Client: How does a binder grip a site that mixes lysines and arginines with an aromatic ring and stretches of loop backbone? Mine is on a bacterial 3'-5' exonuclease, and I have an 85-residue minibinder.

The target sequence is: MALDKNKLSKTEINLLPLRYYNGAIRIIQTAEQAKNACAILSKEKLLGFDTETRPAFNKGQSYLPSLLQLAGTKVVYLFQLNKCGLPASITNLLSKVNIIKSGVAIGQDLIELQKILNFEPAGFIDLGDIARSKGLPHHGLRGLAAYLLNFRISKSGRTSNWSADKLSKKQIKYAATDAWLGRELYLKYKQINII

The starting binder is: MDNEDYQEALKLFKENFPGEGSSPEEEASKFLKYFVIYLESDLEDSDDEEDKELLSKAWDYAEEGNLDKSQETLEEYLDRQEAKQ

Predicted complex (target, then binder):
Amino acid sequence: MALDKNKLSKTEINLLPLRYYNGAIRIIQTAEQAKNACAILSKEKLLGFDTETRPAFNKGQSYLPSLLQLAGTKVVYLFQLNKCGLPASITNLLSKVNIIKSGVAIGQDLIELQKILNFEPAGFIDLGDIARSKGLPHHGLRGLAAYLLNFRISKSGRTSNWSADKLSKKQIKYAATDAWLGRELYLKYKQINII
Amino acid sequence: MDNEDYQEALKLFKENFPGEGSSPEEEASKFLKYFVIYLESDLEDSDDEEDKELLSKAWDYAEEGNLDKSQETLEEYLDRQEAKQ
Repeated sequence: MALDKNKLSKTEINLLPLRYYNGAIRIIQTAEQAKNACAILSKEKLLGFDTETRPAFNKGQSYLPSLLQLAGTKVVYLFQLNKCGLPASITNLLSKVNIIKSGVAIGQDLIELQKILNFEPAGFIDLGDIARSKGLPHHGLRGLAAYLLNFRISKSGRTSNWSADKLSKKQIKYAATDAWLGRELYLKYKQINII
Repeated sequence: MDNEDYQEALKLFKENFPGEGSSPEEEASKFLKYFVIYLESDLEDSDDEEDKELLSKAWDYAEEGNLDKSQETLEEYLDRQEAKQ
């Protein structure tokens, strides 16, 4: 199959239709909720993965991730880590080699999660790294969505306060979409035989 | 700065991180760092190391309190993006 070999410009991407995840979303705010969500997610073979961290602006200030997103087949789960913590139910799921966790540019995300509680990650796949190794003209999340799925996604929630007590509708949609694309792009990679 | 990205970033910064008790100089520094983060999203798909270097330098200047240099560096970055279109 002949893919379009040309890298899309910012202008070309901006002409594509805007899309976002439209399915069910569950917000997880307690360790008990996390346990129940992970029991369901443990039945999946493939999860989309992402995290969100509020930006730090004060000298010497840093933040740990406050949101973990796991996208299953029918539901995207958003774990508010500042509320539910990083309980064993979550870390056990992230350590299961037989459940793929797929995302774009996720290496630093894993490092930052391990600062909350050290665990042994397994089954993680970085679609950006694969895109580079296969010579695709795009390797970032938004570029890959445009190039392979023919739509654009919003970036406007990226620099919001992810540590907020209540996430806005815009934040929820943004975070769910990023994780959902980790799953959708993986499936697309398989469809076109680059993995 | 009358750039559309600058105006949008400023609006979002004020909505998401309203400052209290900070001096105007502290708020300007925080905003310039925020703007760097905002612009970095455009570079997730980029191989241009000079663009990344410019944003890193703009951050460092804002961190040092050198707001004029930070702004100048960001203007250079934005000029480079416009020239690529």

Consultant: It has to cover nonpolar surface while giving partners to the polar groups it takes out of water. All structures and binding changes here are computed, with no experiment to confirm them.

At the start, binder F17, K30, K33 and Y34 gather around target F57, and binder Y34 and I37 rest on target T159. Further along, binder D42 pairs with target K10 and K155, binder E44 with target R142, and binder D45 hydrogen-bonds to the target's H138–G140 loop. Each trial makes substitutions in the template, meaning the best binder so far, and is compared with it.

Client: What happens in the first trial, K30F+E44F+W59F?

Consultant: Predicted binding is greatly reduced. In the template, E44 on helix 2 forms a salt bridge with target R142 and hydrogen bonds to the backbone of target L141 and R142. A phenylalanine side chain can do neither. Binder K30 lies against target F57, while W59 only grazes target A56. The variant cannot be placed reliably, so blaming the lost carboxylate is an inference.

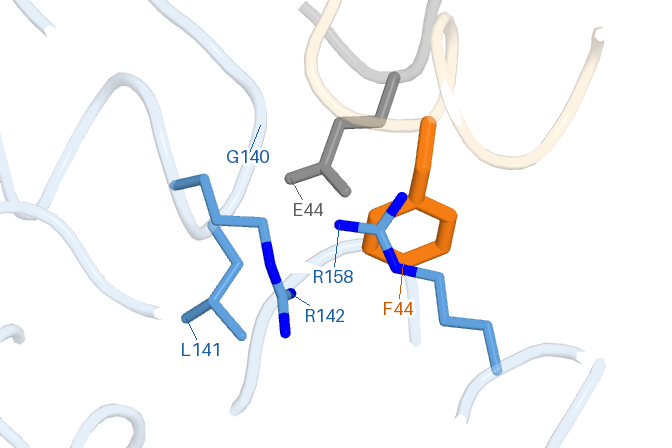
E44F is shown near target G140, L141, R142 and R158, with the old side chain gray, the new one orange and target residues blue. Throughout, dashed lines are the polar contacts of just the one model drawn; only those that persist from model to model count as bonds in the text.

Client: And L12V+D42I+E63K?

Consultant: It scores far below the template, with no dependable bound structure. Isoleucine cannot keep D42's salt bridges to target K10 and K155, and E63K puts a positive charge on helix 3 where the template meets target K59. Either could hurt. Binder L12 has little to lose, only brushing target S156.

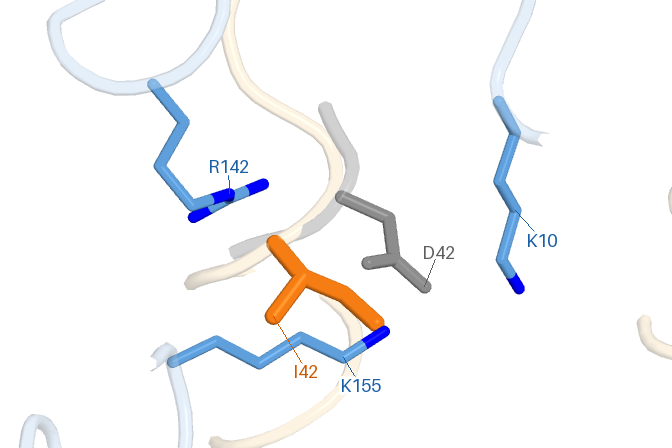
D42I is shown with target K10, R142 and K155.

Client: How about N16W+Y34V+D42E?

Consultant: This is predicted to bind far worse, and its position on the target is uncertain. Binder Y34 lies against target F57 and T159 and hydrogen-bonds to the latter; valine lacks both ring and hydroxyl. Tryptophan adds bulk beside target S160, and glutamate lengthens the acid serving two target lysines. Their effects cannot be separated.

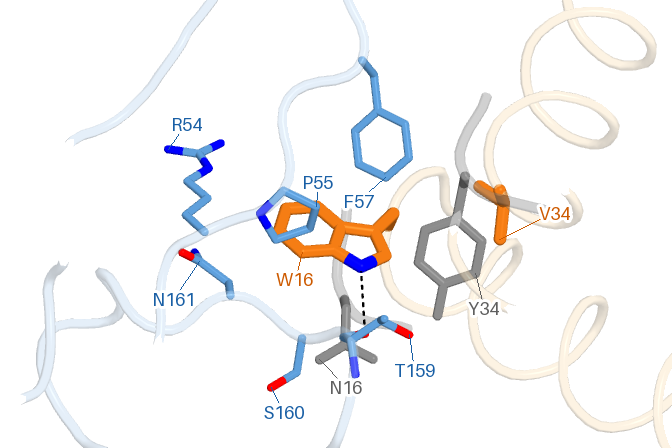
N16W and Y34V appear with target F57, T159, S160 and N161.

Client: What does P18G+I37K do?

Consultant: The predicted effect is negative. I37 on helix 2 sits against target T159, which the lysine hardly reaches. Binder loop position 18 has no lasting contact either way, though glycine may loosen the loop, and neighbouring F17 loses target R54. New contacts from binder E15 to target K170 and binder Y38 to target K155 apparently do not compensate.

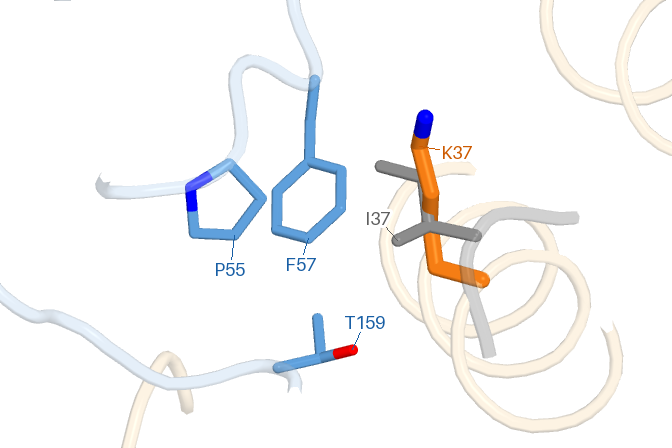
I37K is shown beside target P55, F57 and T159.

Client: What about N16D+D42F+D45N?

Consultant: It scores far below the template, and no trustworthy complex emerges. Binder position 16, beside target S160, gains a charge, but two acids go: D42, which pairs with target lysines, and D45, which bonds to target H138 and the backbone of H139 and G140. Neutral asparagine is plausibly a weaker acceptor for those backbone NH groups.

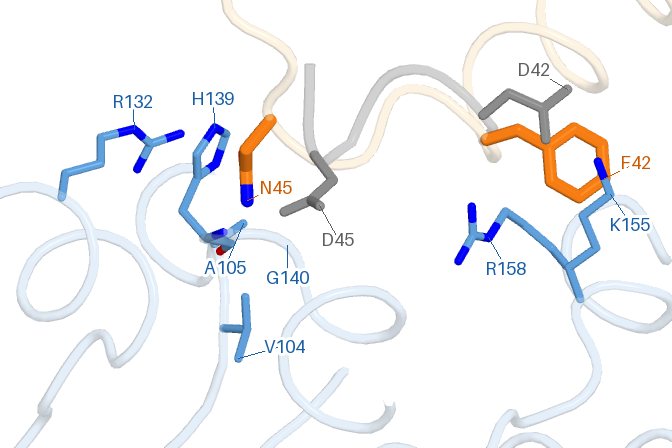
D45N and D42F, overlaid on the template's pose, appear with target H139, G140, K155 and R158.

Client: And L12Q+E44L?

Consultant: Predicted binding is sharply reduced, leaving no reliable new contacts to inspect. Since binder L12 only skims target S156, the likelier cause is leucine replacing the carboxylate that engages target R142 and the adjacent backbone. Neither substitution is tested alone, however.

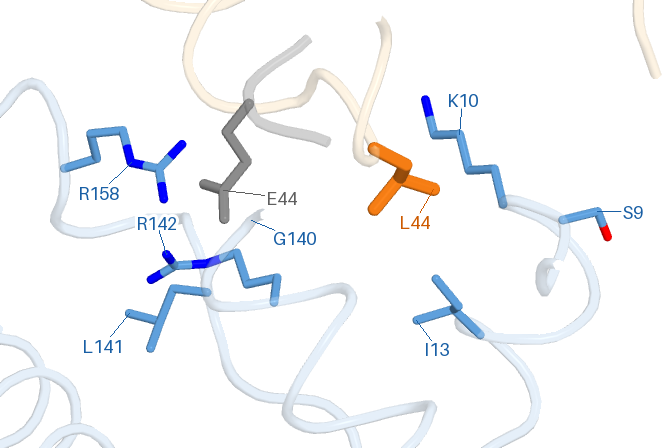
E44L, overlaid on the template's pose, appears with target G140, L141, R142 and R158.

Client: How does N16H+K33E+D45Q fare?

Consultant: The predicted effect is strongly negative, with no settled binding arrangement. Binder K33 lies along target F57 and hydrogen-bonds to its backbone, a bond glutamate's side chain cannot donate. D45Q removes the charge facing the target's H138–G140 loop. Both are plausible costs, while the part played by histidine near target S160 is unknown.

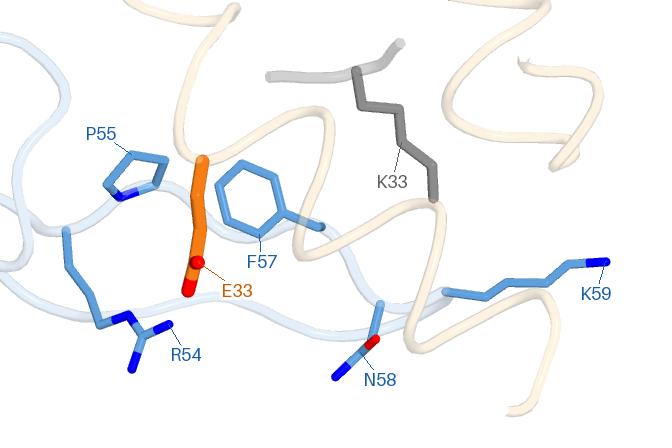
K33E, overlaid on the template's pose, appears with target F57, N58 and K59.

Client: What about L10K+N16D+S41I?

Consultant: It is predicted to bind better and becomes the template. On helix 2, S41 touches only target R158, whereas isoleucine reaches target R142, K155 and R158. Arginine and lysine have long hydrocarbon stems, which a nonpolar side chain can cover. Binder Y38 also gains target K155, although binder E44 loses its contact with target G140 and its backbone bond to target L141.

Binder position 10 makes no steady contact before or after, and D16 keeps the contact with target S160. That makes I41 the likeliest contributor, though it is not isolated.

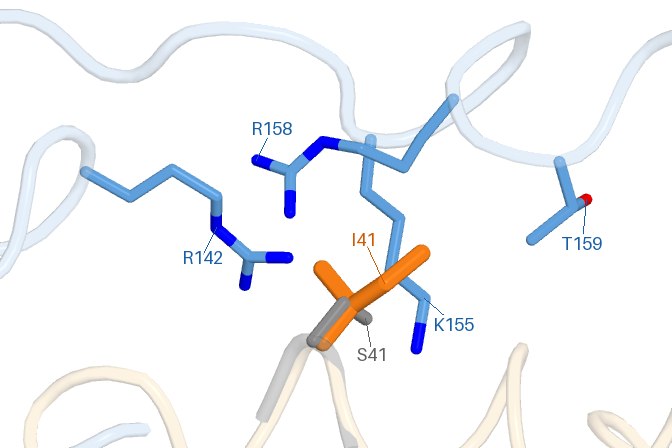
S41I is shown among target R142, K155, R158 and T159.

Client: What comes of F13L+E20N+K30Y?

Consultant: It scores far below the new template and has no credible placement. In that template, binder F13 and K30 both touch target F57, K30 hydrogen-bonds to target N58, and binder E20 pairs with target R54. Reshaping the surroundings of the target's ring while removing a salt bridge may disrupt this whole patch.

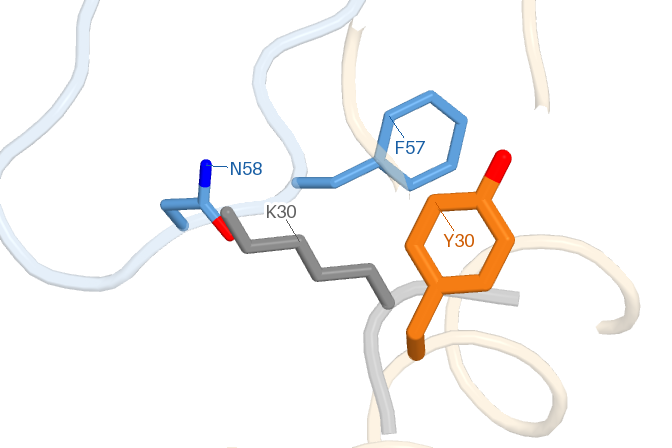
K30Y is shown next to target F57 and N58.

Client: And D45E+D47E?

Consultant: Predicted binding is essentially unchanged, so the template stays. In the binder loop after helix 2, E45 keeps aspartate's hydrogen bonds to target H138 and the backbone of H139 and G140. Binder position 47 loses its salt bridge to target R132, while binder E15 gains one to target K170. Position 45 seems to tolerate extra length if the carboxylate remains.

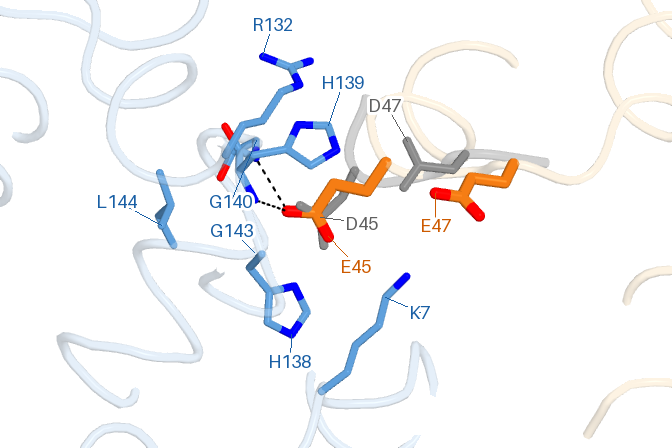
D45E and D47E appear with target R132, H138, H139 and G140.

Client: What does L12I+D16Y give?

Consultant: It is predicted to bind worse. On helix 1, I12 settles against target S156, where L12 only grazes target K170. Y16 keeps target S160, adds target N161 and Q171, and hydrogen-bonds to target S168. Further contacts form elsewhere, including a salt bridge from binder D5 to target K155. These gains do not explain the result, and they warn against judging a design by its contacts alone.

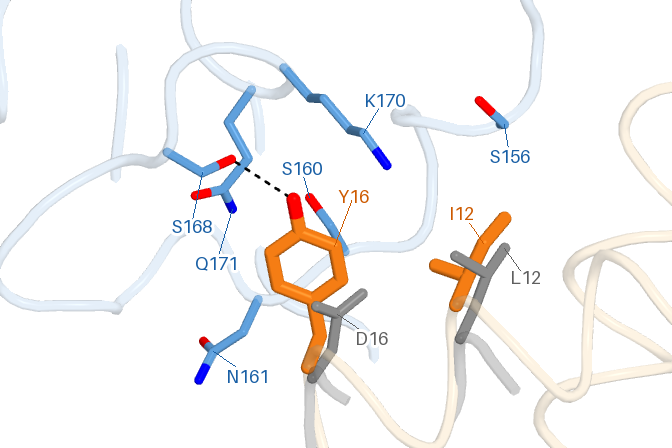
D16Y and L12I appear with target S156, S160, N161, S168 and Q171.

Client: How about D16A+D45S+E63Q?

Consultant: Predicted binding is much reduced, and the complex is too uncertain to read. Three binder acids disappear, beside target S160, the H138–G140 loop and K59 respectively. Short, neutral serine probably cannot replace D45's hydrogen bonds. That fits the asparagine and glutamine variants, although each carries other substitutions too.

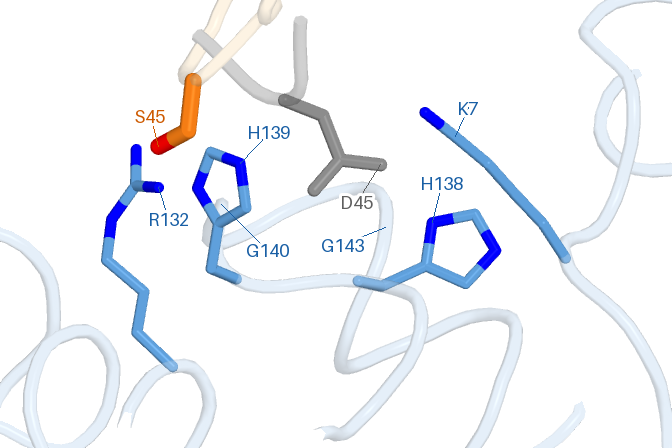
D45S, overlaid on the template's pose, appears with target H138, H139 and G140.

Client: And K33I+D42N+E44T?

Consultant: This scores far below the template. Binder I33 still touches target F57 but lacks lysine's backbone hydrogen bond. Binder N42 trades salt bridges with target K10, R142 and K155 for a hydrogen bond and packing with target R158. Binder T44 holds no steady contact, whereas E44 bonds to the backbone of target R142 and pairs with target R158. Packing shifts elsewhere too, but lost charge pairing seems the main cost.

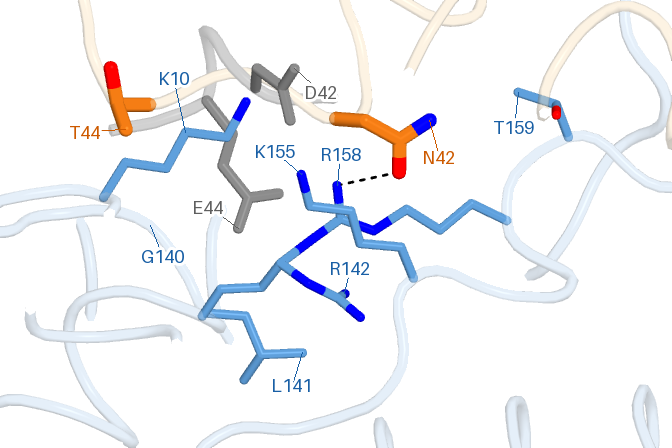
D42N and E44T appear with target K10, R142, K155 and R158.

Client: What about I41R+E44N?

Consultant: The predicted effect is large and negative. Binder R41 finds a salt bridge with target E52 and touches target R158 and T159, but gives up isoleucine's contacts with target R142 and K155. Binder N44 loses the salt bridge to target R158 and only brushes target H139 and G140. Binder D42 also loses target K10. Despite new polar contacts elsewhere, making helix 2 more positive probably suits this basic patch poorly.

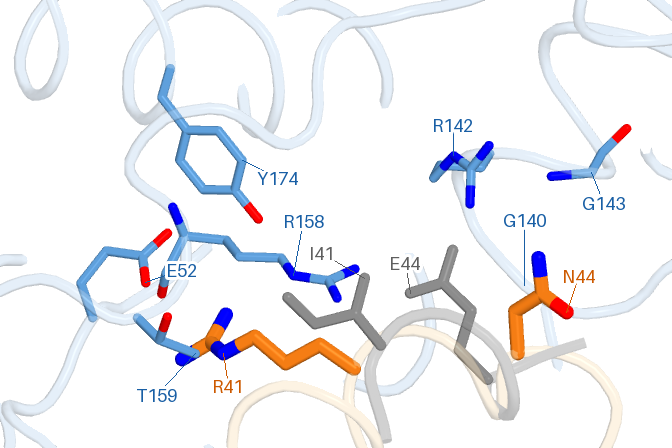
I41R and E44N appear with target E52, G140, R142, R158 and T159.

Client: How does D5E+E44D fare?

Consultant: Predicted binding is improved, and this becomes the template. On helix 1, D5 scarcely reaches target K155, while the longer glutamate forms salt bridges with both target K10 and K155. Binder D44 keeps the salt bridge to target R158 but drops the backbone bond to target R142. Both charges are preserved, so better-matched reach is a reasonable explanation, though neither substitution can take sole credit.

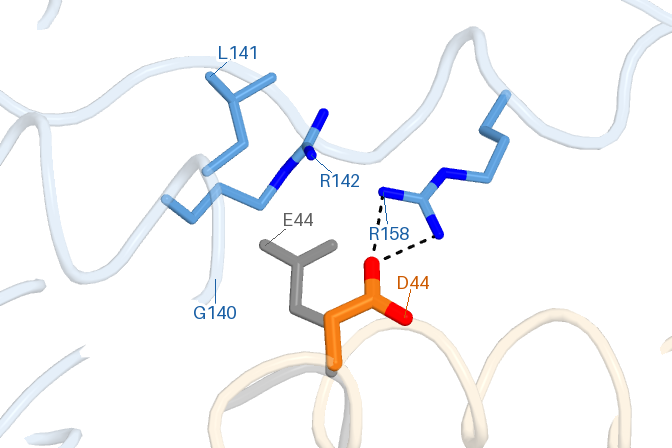
E44D is shown with target G140, L141, R142 and R158.

Client: And E20D+Y34F+I41D?

Consultant: It scores below the template. Binder D41 gains salt bridges with target R142 and R158 and hydrogen bonds with target S156, but these may not repay the cost of shedding water and losing isoleucine's packing. Binder F34 keeps the ring contacts without the hydrogen bond to target T159. Binder position 20 loses its faint contacts with target R54 and F57, and binder L12 leaves target S156. Any of these could contribute.

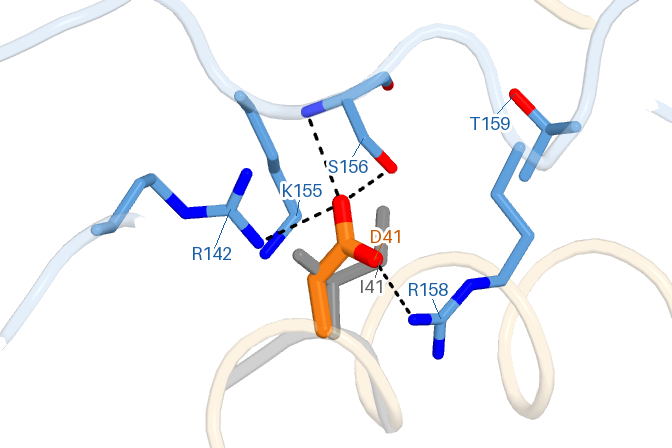
I41D is shown among target R142, K155, S156 and R158.

Client: Which design comes out best overall?

Consultant: The one carrying D5E+L10K+N16D+S41I+E44D. It is predicted to bind far better than the start, and its interface is modelled with confidence.

Its sequence is: MDNEEYQEAKKLFKEDFPGEGSSPEEEASKFLKYFVIYLEIDLDDSDDEEDKELLSKAWDYAEEGNLDKSQETLEEYLDRQEAKQ

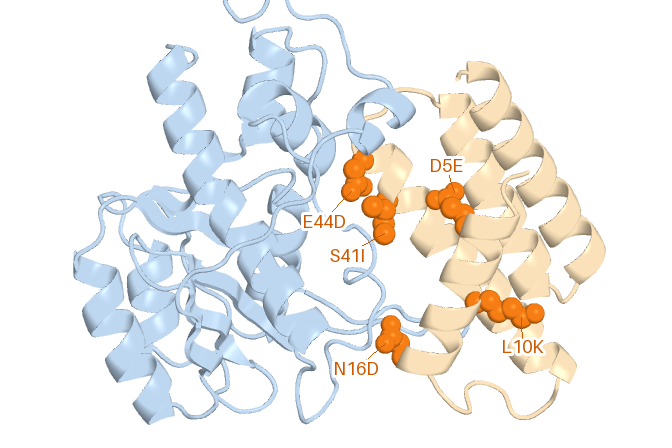
The final complex shows the target in pale blue and the binder in pale orange, with side chains that differ from the start as orange spheres.

Client: So what does this target want from a binder?

Consultant: The predictions favor acids aimed at its positive charges and loop backbone: binder E5 and D42 for target K10 and K155, binder D44 for target R158, and aspartate or glutamate at binder position 45 for target H138–G140. Amid those acids, they favor nonpolar I41 against target R142, K155 and R158.

Around target F57 and T159, they favor keeping the binder's aromatic F13, F17 and Y34, nonpolar I37, and long-chained K30 and K33, along with the hydrogen bonds from the tyrosine and lysines.

They disfavor neutralizing binder positions 42, 44 or 45, placing charge at 37 or 41, and adding a bulky ring at 16. Because every trial combines substitutions, these preferences are inferences, firmest where several variants agree.